A binder for this site on the HI1506-related protein from Enterobacteriaceae had to suit a chemically mixed surface. Aromatic rings and arginines lay along a strand and its adjoining loops, while nearby helical residues presented acidic, polar and small nonpolar side chains. The problem was to cover the greasy parts without leaving charges or backbone groups buried and unpartnered.

The target sequence was: MIYITAKRNGFYRCGIAHSDQTTAYPDDHFTPEQLAALEAEPMLIVTRDNPQTATQEAAEQQIAALKQALTQTQQHNAELREELDAAHARLAELTGDAKVTTPKAKAK

The starting binder, a 115-residue nanobody, was: QVQLVESGGGLVQAGGSLRLSCAASGFTIRGGEAYWYRQAPGKEREWVAAIDPRGDDTEYADSVKGRFTISRDNAKNTVYLQMNSLKPEDTAVYYCYVFKDGSYWGQGTQVTVSA

Structure prediction before any mutation:
């Protein structure tokens, strides 16, 4: 079975206005040339897997990848902030512009 | 070299008309399916019109029915899109596409419809 889902309802290609609801076709419904054109189209999602299961798995993988990227970016931002704070402190020492107040550490 | 080249785009006021041309070189469009698509800034590409290989059947997106007409002249190796009663919502880059033994795309022509 070949499953086709258009990203926008009514995307016409190869004689068919493709639905944004997944439609199943027999494996021999399209010529090899037609199938290649359908698979190359960014607006059409063409798969041989059950698209309900495949779509859920793809979304879960993308969510996991985005969460990982977010965590890494947050960690890098924290590292850069620490480096900036250290640089500011070093500049203060070198210029003799030491502040009398000592930063108060939180009890927790 | 095999290519499709669109022309006829430009700036037009709402209610005006434009005729786009899509000329093929290096291959003949005879026997191929021809399509027009468009893409507005920040939006996904959408289908506009289609014409069968013989020119007997045409199909249109609902948003353009009654205003746009696709046609072909196989002797001139050219596909056309007549656009009448243009609206600002029609502003987009318009792409010609031909499917025969493979896929052929044009580079696109800008259509801008001012209010």
């Amino acid at each position: 079975m070949i499953y086709i889902t258009a990203k926008r309802n009514g995307f016409y290609r190869c004689g068919i206005a493709h639905s944004d609801q997944t439609t199943a076709y027999p494996d021999d419904h399209f010529t090899p040339e037609q199938l290649a054109a359908l698979e190359a189209e960014p607006m059409l999602i063409v798969t041989r897997d059950n698209p309900q299961t495949a779509t859920q798995e793809a979304a879960e993988q993308q969510i996991a990848a985005l969460k990982q990227a977010l965590t890494q970016t947050q960690q890098h931002n924290a590292e850069l902030r620490e480096e900036l704070d250290a640089a500011h402190a070093r500049l203060a020492e070198l210029t003799g512009d030491a502040k009398v107040t000592t930063p108060k550490a939180k009890a927790k | 070299q095999v290519q499709l080249v669109e022309s006829g785009g430009g700036l037009v006021q709402a209610g005006g008309s434009l005729r786009l041309s899509c000329a093929a070189s290096g291959f003949t469009i005879r026997g191929g399916e021809a399509y027009w698509y468009r893409q507005a800034p920040g939006k996904e590409r959408e289908w506009v019109a289609a014409i069968d290989p013989r020119g007997d059947d045409t199909e249109y997106a609902d948003s353009v029915k009654g205003r746009f007409t696709i046609s072909r002249d196989n002797a001139k190796n050219t596909v056309y899109l007549q656009m009448n009663s243009l609206k600002p919502e029609d502003t987009a880059v318009y792409y010609c596409y031909v499917f025969k033994d493979g896929s052929y795309w044009g580079q696109g022509t800008q259509v801008t419809v001012s209010a």

All structures here were computed, and the binding outcomes came from assessing those modelled interfaces rather than from measurement. Residues are numbered sequentially along each chain, not by an antibody scheme. Every substitution was made in the nanobody, on the best design so far, and was judged against that design.

## Design 1: F99L

Binder F99, in CDR3, rested against the target's helical residues E33, Q34 and A37. Replacing it with leucine decreased predicted affinity, and the variant could not be placed reliably on the target. Leucine is hydrophobic too, but it may have lacked the reach and flat face needed to cover this patch. F99 was retained.

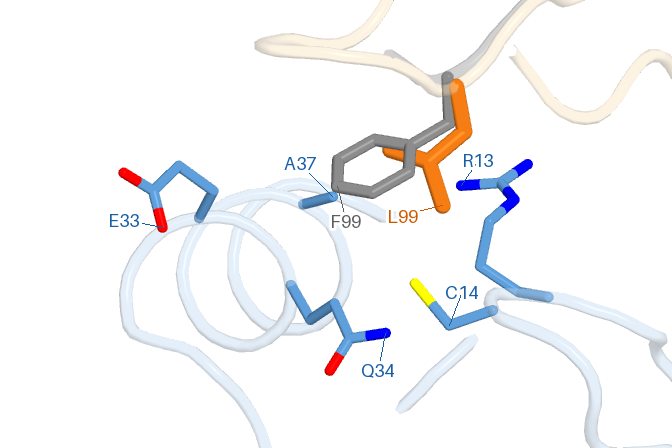
F99L laid onto the earlier pose near target R13, C14, E33, Q34 and A37, with the old side chain gray, the new one orange and target residues blue. Dashes in these pictures mark polar contacts in a single prediction; the description keeps to bonds found in a majority of the models.

## Design 2: T58I

Binder T58, in CDR2, had no consistent contact with the target. With isoleucine there, predicted binding was stronger, and T58I was carried forward.

I58 made no lasting contact either, but the nanobody settled into a shifted position. Binder E33 gained contacts with target Y12 and R13 and a hydrogen bond to the C14 backbone. Binder Y35 lost its contact with target Y12 and its bond to that same C14 backbone, and binder Y37 left target F11. The benefit was presumably indirect, though the contacts did not reveal how it arose.

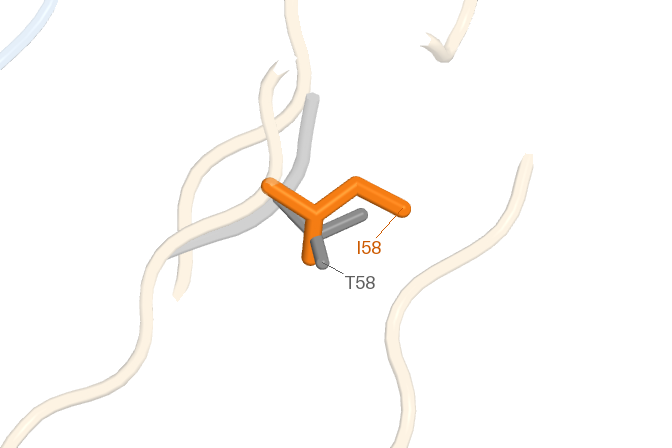
T58I, with the old binder laid onto the new pose and no target residue close enough to draw.

## Design 3: G102R

Binder G102, in CDR3, only grazed target E33. The arginine variant was predicted to bind better and became the best design so far.

An arginine beside a glutamate suggests a salt bridge, but none appeared, and R102 also just brushed target E33. The new interactions lay elsewhere: binder E59 formed a salt bridge with target R8, and the backbone of binder Y60 hydrogen-bonded to it. These may have accounted for the gain, although their link to position 102 was unclear.

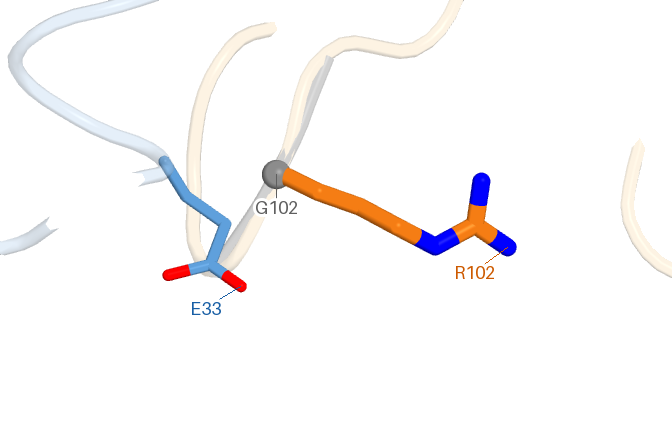
G102R beside target E33.

## Design 4: Y97E

The ring of binder Y97, in CDR3, lay against target R13. Substituting glutamate caused a large predicted loss, and no trustworthy bound arrangement emerged. Although its charge complements arginine, glutamate cannot offer the broad face that an aromatic ring presents to an arginine side chain, and it is costly to strip of water. Either could have mattered, and Y97 stayed.

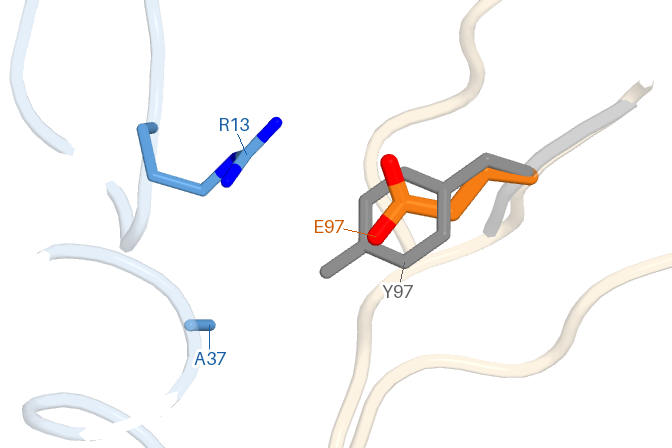
Y97E laid onto the earlier pose, near target R13 and A37.

## Design 5: E33D

Binder E33, in CDR1, touched target Y12, R13 and C14 and hydrogen-bonded to the backbone of C14 and G15. Shortening it to aspartate weakened predicted binding.

The nanobody adopted another orientation, in which D33 met target R8 and formed a salt bridge with it. Aspartate has the same charge but one less methylene, so it probably could not reach the backbone groups that glutamate had engaged. The substitution was dropped.

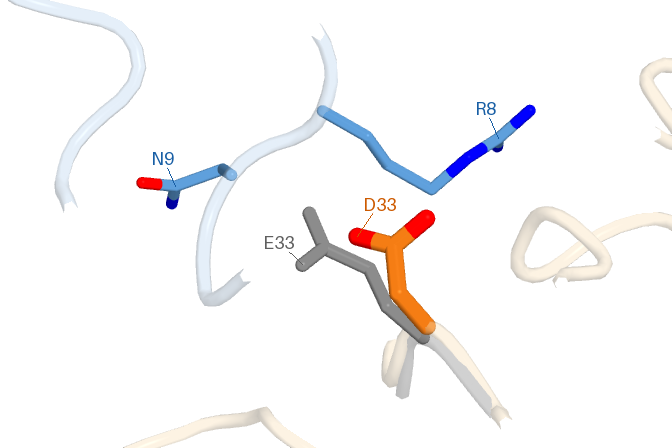
E33D, with the old binder laid onto the new pose, near target R8 and N9.

## Design 6: E59Y

Binder E59, in CDR2, was paired with target R8 in a salt bridge. A tyrosine in its place was expected to hurt binding and was not kept.

Y59 lay against target Y12 instead of pairing with R8. A bulky ring may have suited this position less well than a flexible, charged side chain, but this comparison alone could not show that the missing salt bridge was the cause.

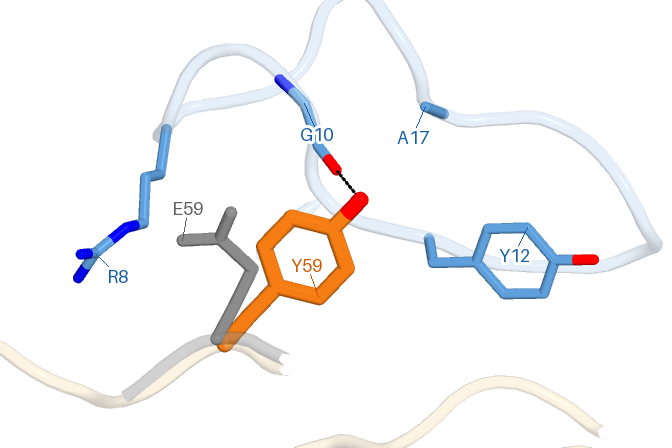
E59Y among target R8, G10, Y12 and A17.

## Design 7: Y35F

Binder Y35, in CDR1, contacted target F11 and R13 and made hydrogen bonds to R13 and the Y12 backbone. Predicted affinity fell sharply when it became phenylalanine, and the modelling gave no dependable complex. Because the substitution removed only the hydroxyl, that group's hydrogen bonds were probably central to holding the nanobody against the strand. The tyrosine remained.

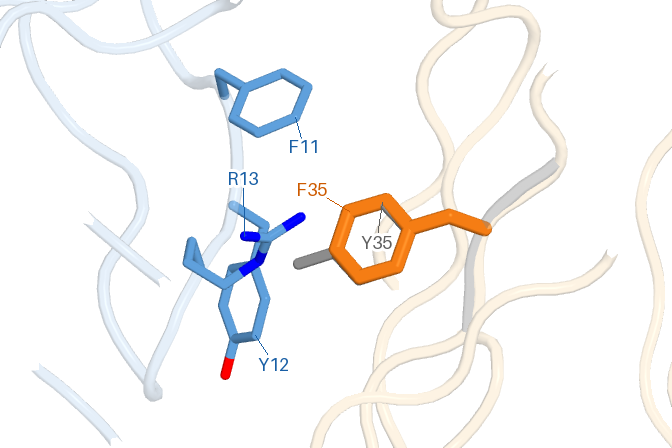
Y35F laid onto the earlier pose, beside target F11, Y12 and R13.

## Design 8: Y97R

Binder Y97, the ring against target R13, was next changed to arginine. This design was predicted to bind far worse, with no reliable placement on the target. Repulsion from R13 may have contributed, but glutamate had also fared very poorly. The simpler inference was that a charge of either sign was a poor replacement for the neutral ring, which was kept.

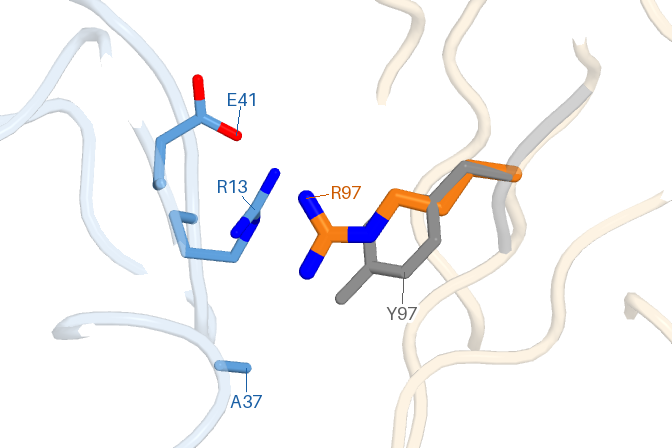
Y97R laid onto the earlier pose, near target R13, A37 and E41.

## Design 9: S103R

Binder S103, in CDR3, made only glancing contact with target A37. Arginine brought a large predicted loss and left the binding position uncertain. Despite the acidic residues along this stretch of the target, there may have been too little room beside the helix for so long a side chain. S103 was retained.

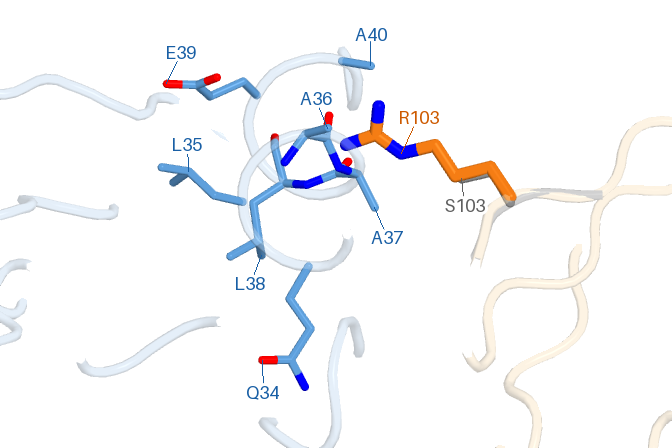
S103R laid onto the earlier pose, alongside target residues Q34 through A40.

## Design 10: Y97L

Leucine was then substituted for binder Y97, again removing the ring that leaned on target R13. Predicted binding was weaker, though the loss was smaller than with either charged residue, and the design was set aside.

L97 scarcely reached target R13. Binder Y35 and Y37 both lost their hydrogen bonds to R13, and binder E59 lost its salt bridge to target R8, while binder Y37 picked up a contact with target P42. The tyrosine ring may therefore have held R13 in position for its other partners, a job that a smaller nonpolar group did only poorly.

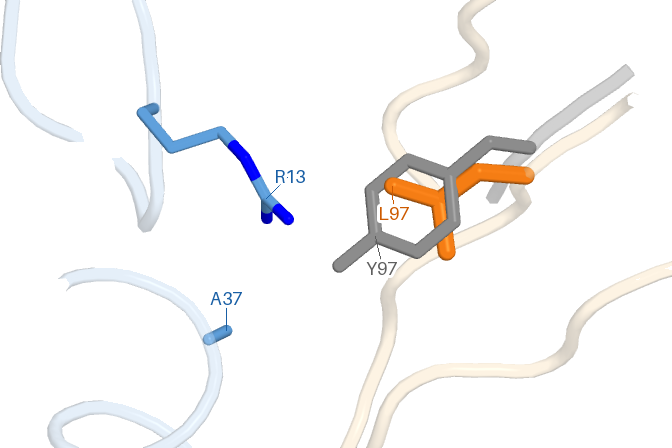
Y97L near target R13 and A37.

## Design 11: S103I

Binder S103, at the fringe of target A37, was replaced with isoleucine. Predicted affinity decreased greatly, and no convincing complex was obtained. A hydrophobic group might seem a natural neighbour for alanine, but the branched side chain could have crowded the helix or disturbed CDR3. The serine stayed.

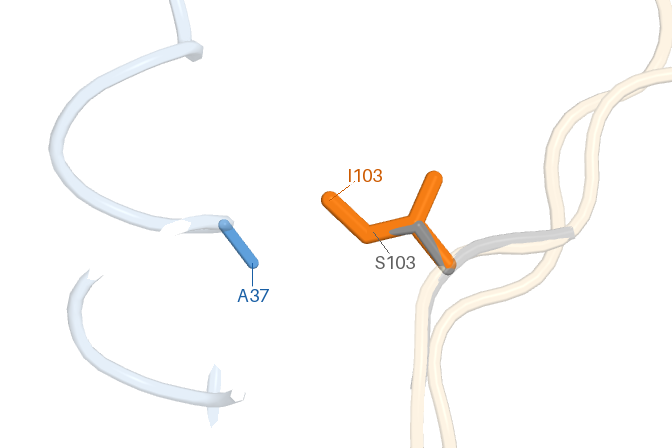
S103I laid onto the earlier pose, beside target A37.

## Design 12: P53R

Binder P53, in CDR2, sat against the ring of target Y12. The arginine variant was predicted to bind worse and was not carried forward.

The nanobody bound in a different arrangement, with R53 making no persistent target contact. Proline both restrains a loop and offers a compact surface to an aromatic ring, and a long, flexible arginine probably supplied neither.

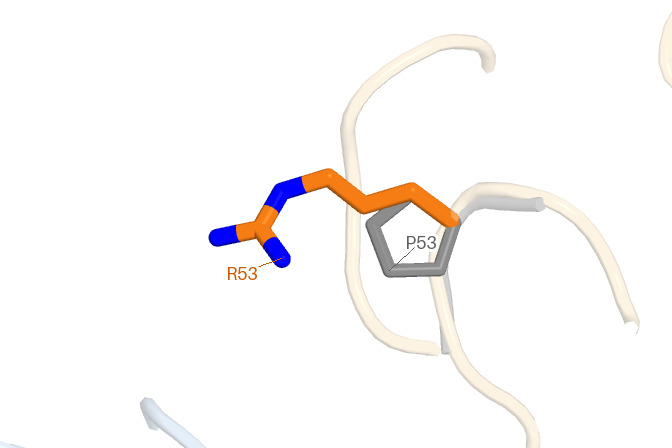
P53R, with the old binder laid onto the new pose and no target residue close enough to draw.

## Design 13: P53L

The same binder proline, P53, next to target Y12, was changed to leucine. The result was a large predicted loss, so proline was kept.

The nanobody moved, L53 found no regular partner, and binder E33 and D52 both lost contact with target Y12. Since a charged and a nonpolar replacement had each lowered predicted affinity, proline's shape and backbone constraint seemed more important than hydrophobicity alone.

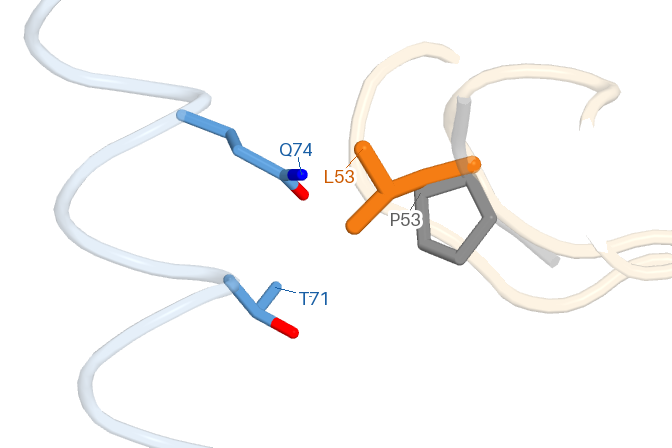
P53L, with the old binder laid onto the new pose, near target T71 and Q74.

## Design 14: D52V

Binder D52, in CDR2, also lay against target Y12. Changing it to valine increased predicted affinity, and D52V joined T58I and G102R in the best design so far.

V52 kept the contact with target Y12, and binder R102 now rested more fully against target E33. Valine is close to aspartate in size, so the likely advantage was a nonpolar surface beside the aromatic ring in place of a carboxylate that prefers water.

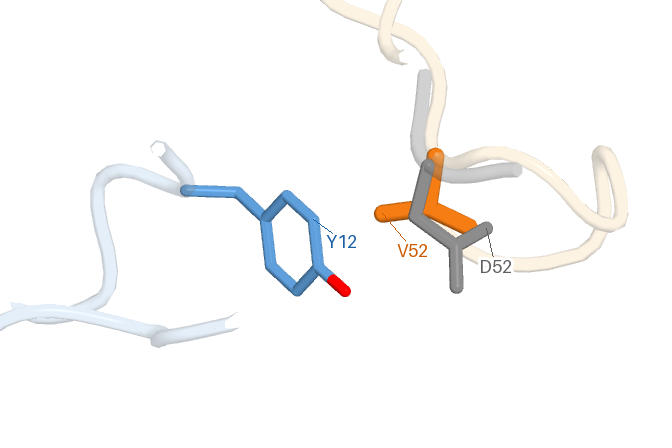
D52V beside target Y12.

## Design 15: E59R

Binder E59, the salt-bridge partner of target R8, had its charge reversed by substitution with arginine. Predicted affinity was essentially unchanged, and E59 was retained.

R59 hydrogen-bonded to the backbone of target N9 and lay against G10, which may have compensated for the lost pairing. The salt bridge was thus not indispensable in the model. Taken with E59Y, this suggested that the position accommodated flexible polar side chains better than an aromatic ring.

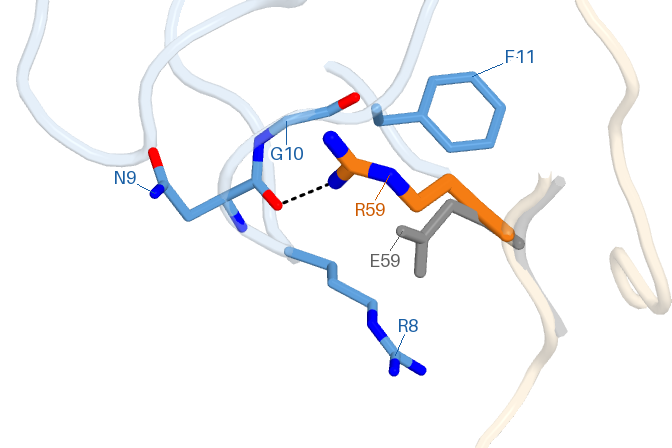
E59R near target R8, N9, G10 and F11.

## Design 16: R102K

Binder R102, resting against target E33, was exchanged for lysine. The two designs were predicted to bind about equally well, so arginine stayed. K102 preserved the contact with target E33, suggesting that a long, positive side chain was sufficient and that arginine's particular geometry was not required.

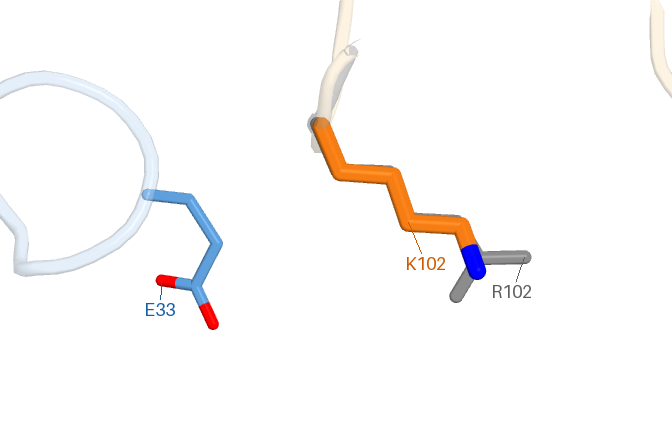
R102K beside target E33.

## Design 17: S103L

Binder S103, lightly touching target A37, was changed to leucine. Predicted binding was much weaker, the variant had no well-defined position on the target, and serine was kept. Arginine, isoleucine and leucine differ in charge and branching but are all larger than serine. Limited space was the most economical explanation, although loss of the serine hydroxyl could not be excluded.

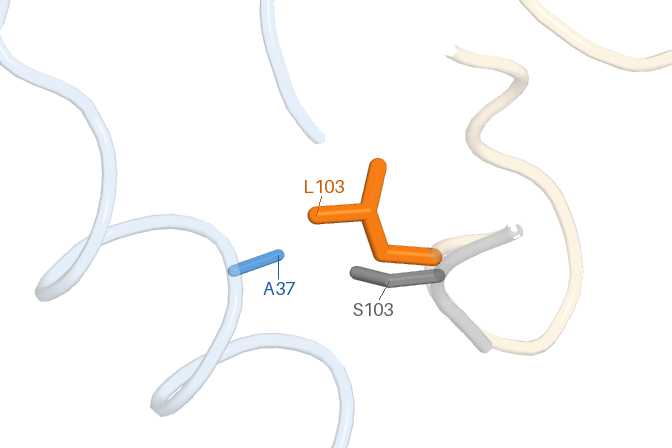
S103L laid onto the earlier pose, beside target A37.

## What the predictions favored

The best design overall carried D52V, T58I and G102R. It was predicted to bind far better than the starting nanobody, with moderate confidence in its modelled interface.

Its sequence was: QVQLVESGGGLVQAGGSLRLSCAASGFTIRGGEAYWYRQAPGKEREWVAAIVPRGDDIEYADSVKGRFTISRDNAKNTVYLQMNSLKPEDTAVYYCYVFKDRSYWGQGTQVTVSA

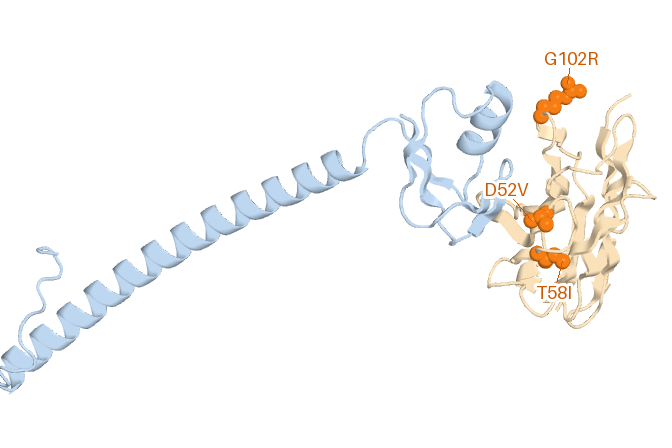
The final complex, with the target pale blue, the binder pale orange and the side chains that differ from the start shown as orange spheres.

The predictions favored a binder built around the target's F11 to G15 segment. Binder position 33 needed glutamate's reach to the backbone, position 35 a tyrosine hydroxyl, and position 97 an aromatic ring against target R13. Target Y12 was best met by compact, nonpolar V52 and P53, and the helical patch by aromatic F99, with arginine or lysine at 102. Isoleucine was preferred to threonine at 58, apparently indirectly.

Other contacts went untested. Binder Y37 hydrogen-bonded to target R13 and E41, and binder W47 covered target R8, F11 and M43. Binder D62 formed a salt bridge with R8, while binder K65 placed a like charge close to it.

The predictions argued against shortening binder E33, removing the Y35 hydroxyl, replacing P53, putting a charge at 97, trading the ring at 97 or 99 for leucine, and placing tyrosine at 59, where either glutamate or arginine served. At binder position 103, they favored keeping the small serine and avoiding bulk beside the target helix.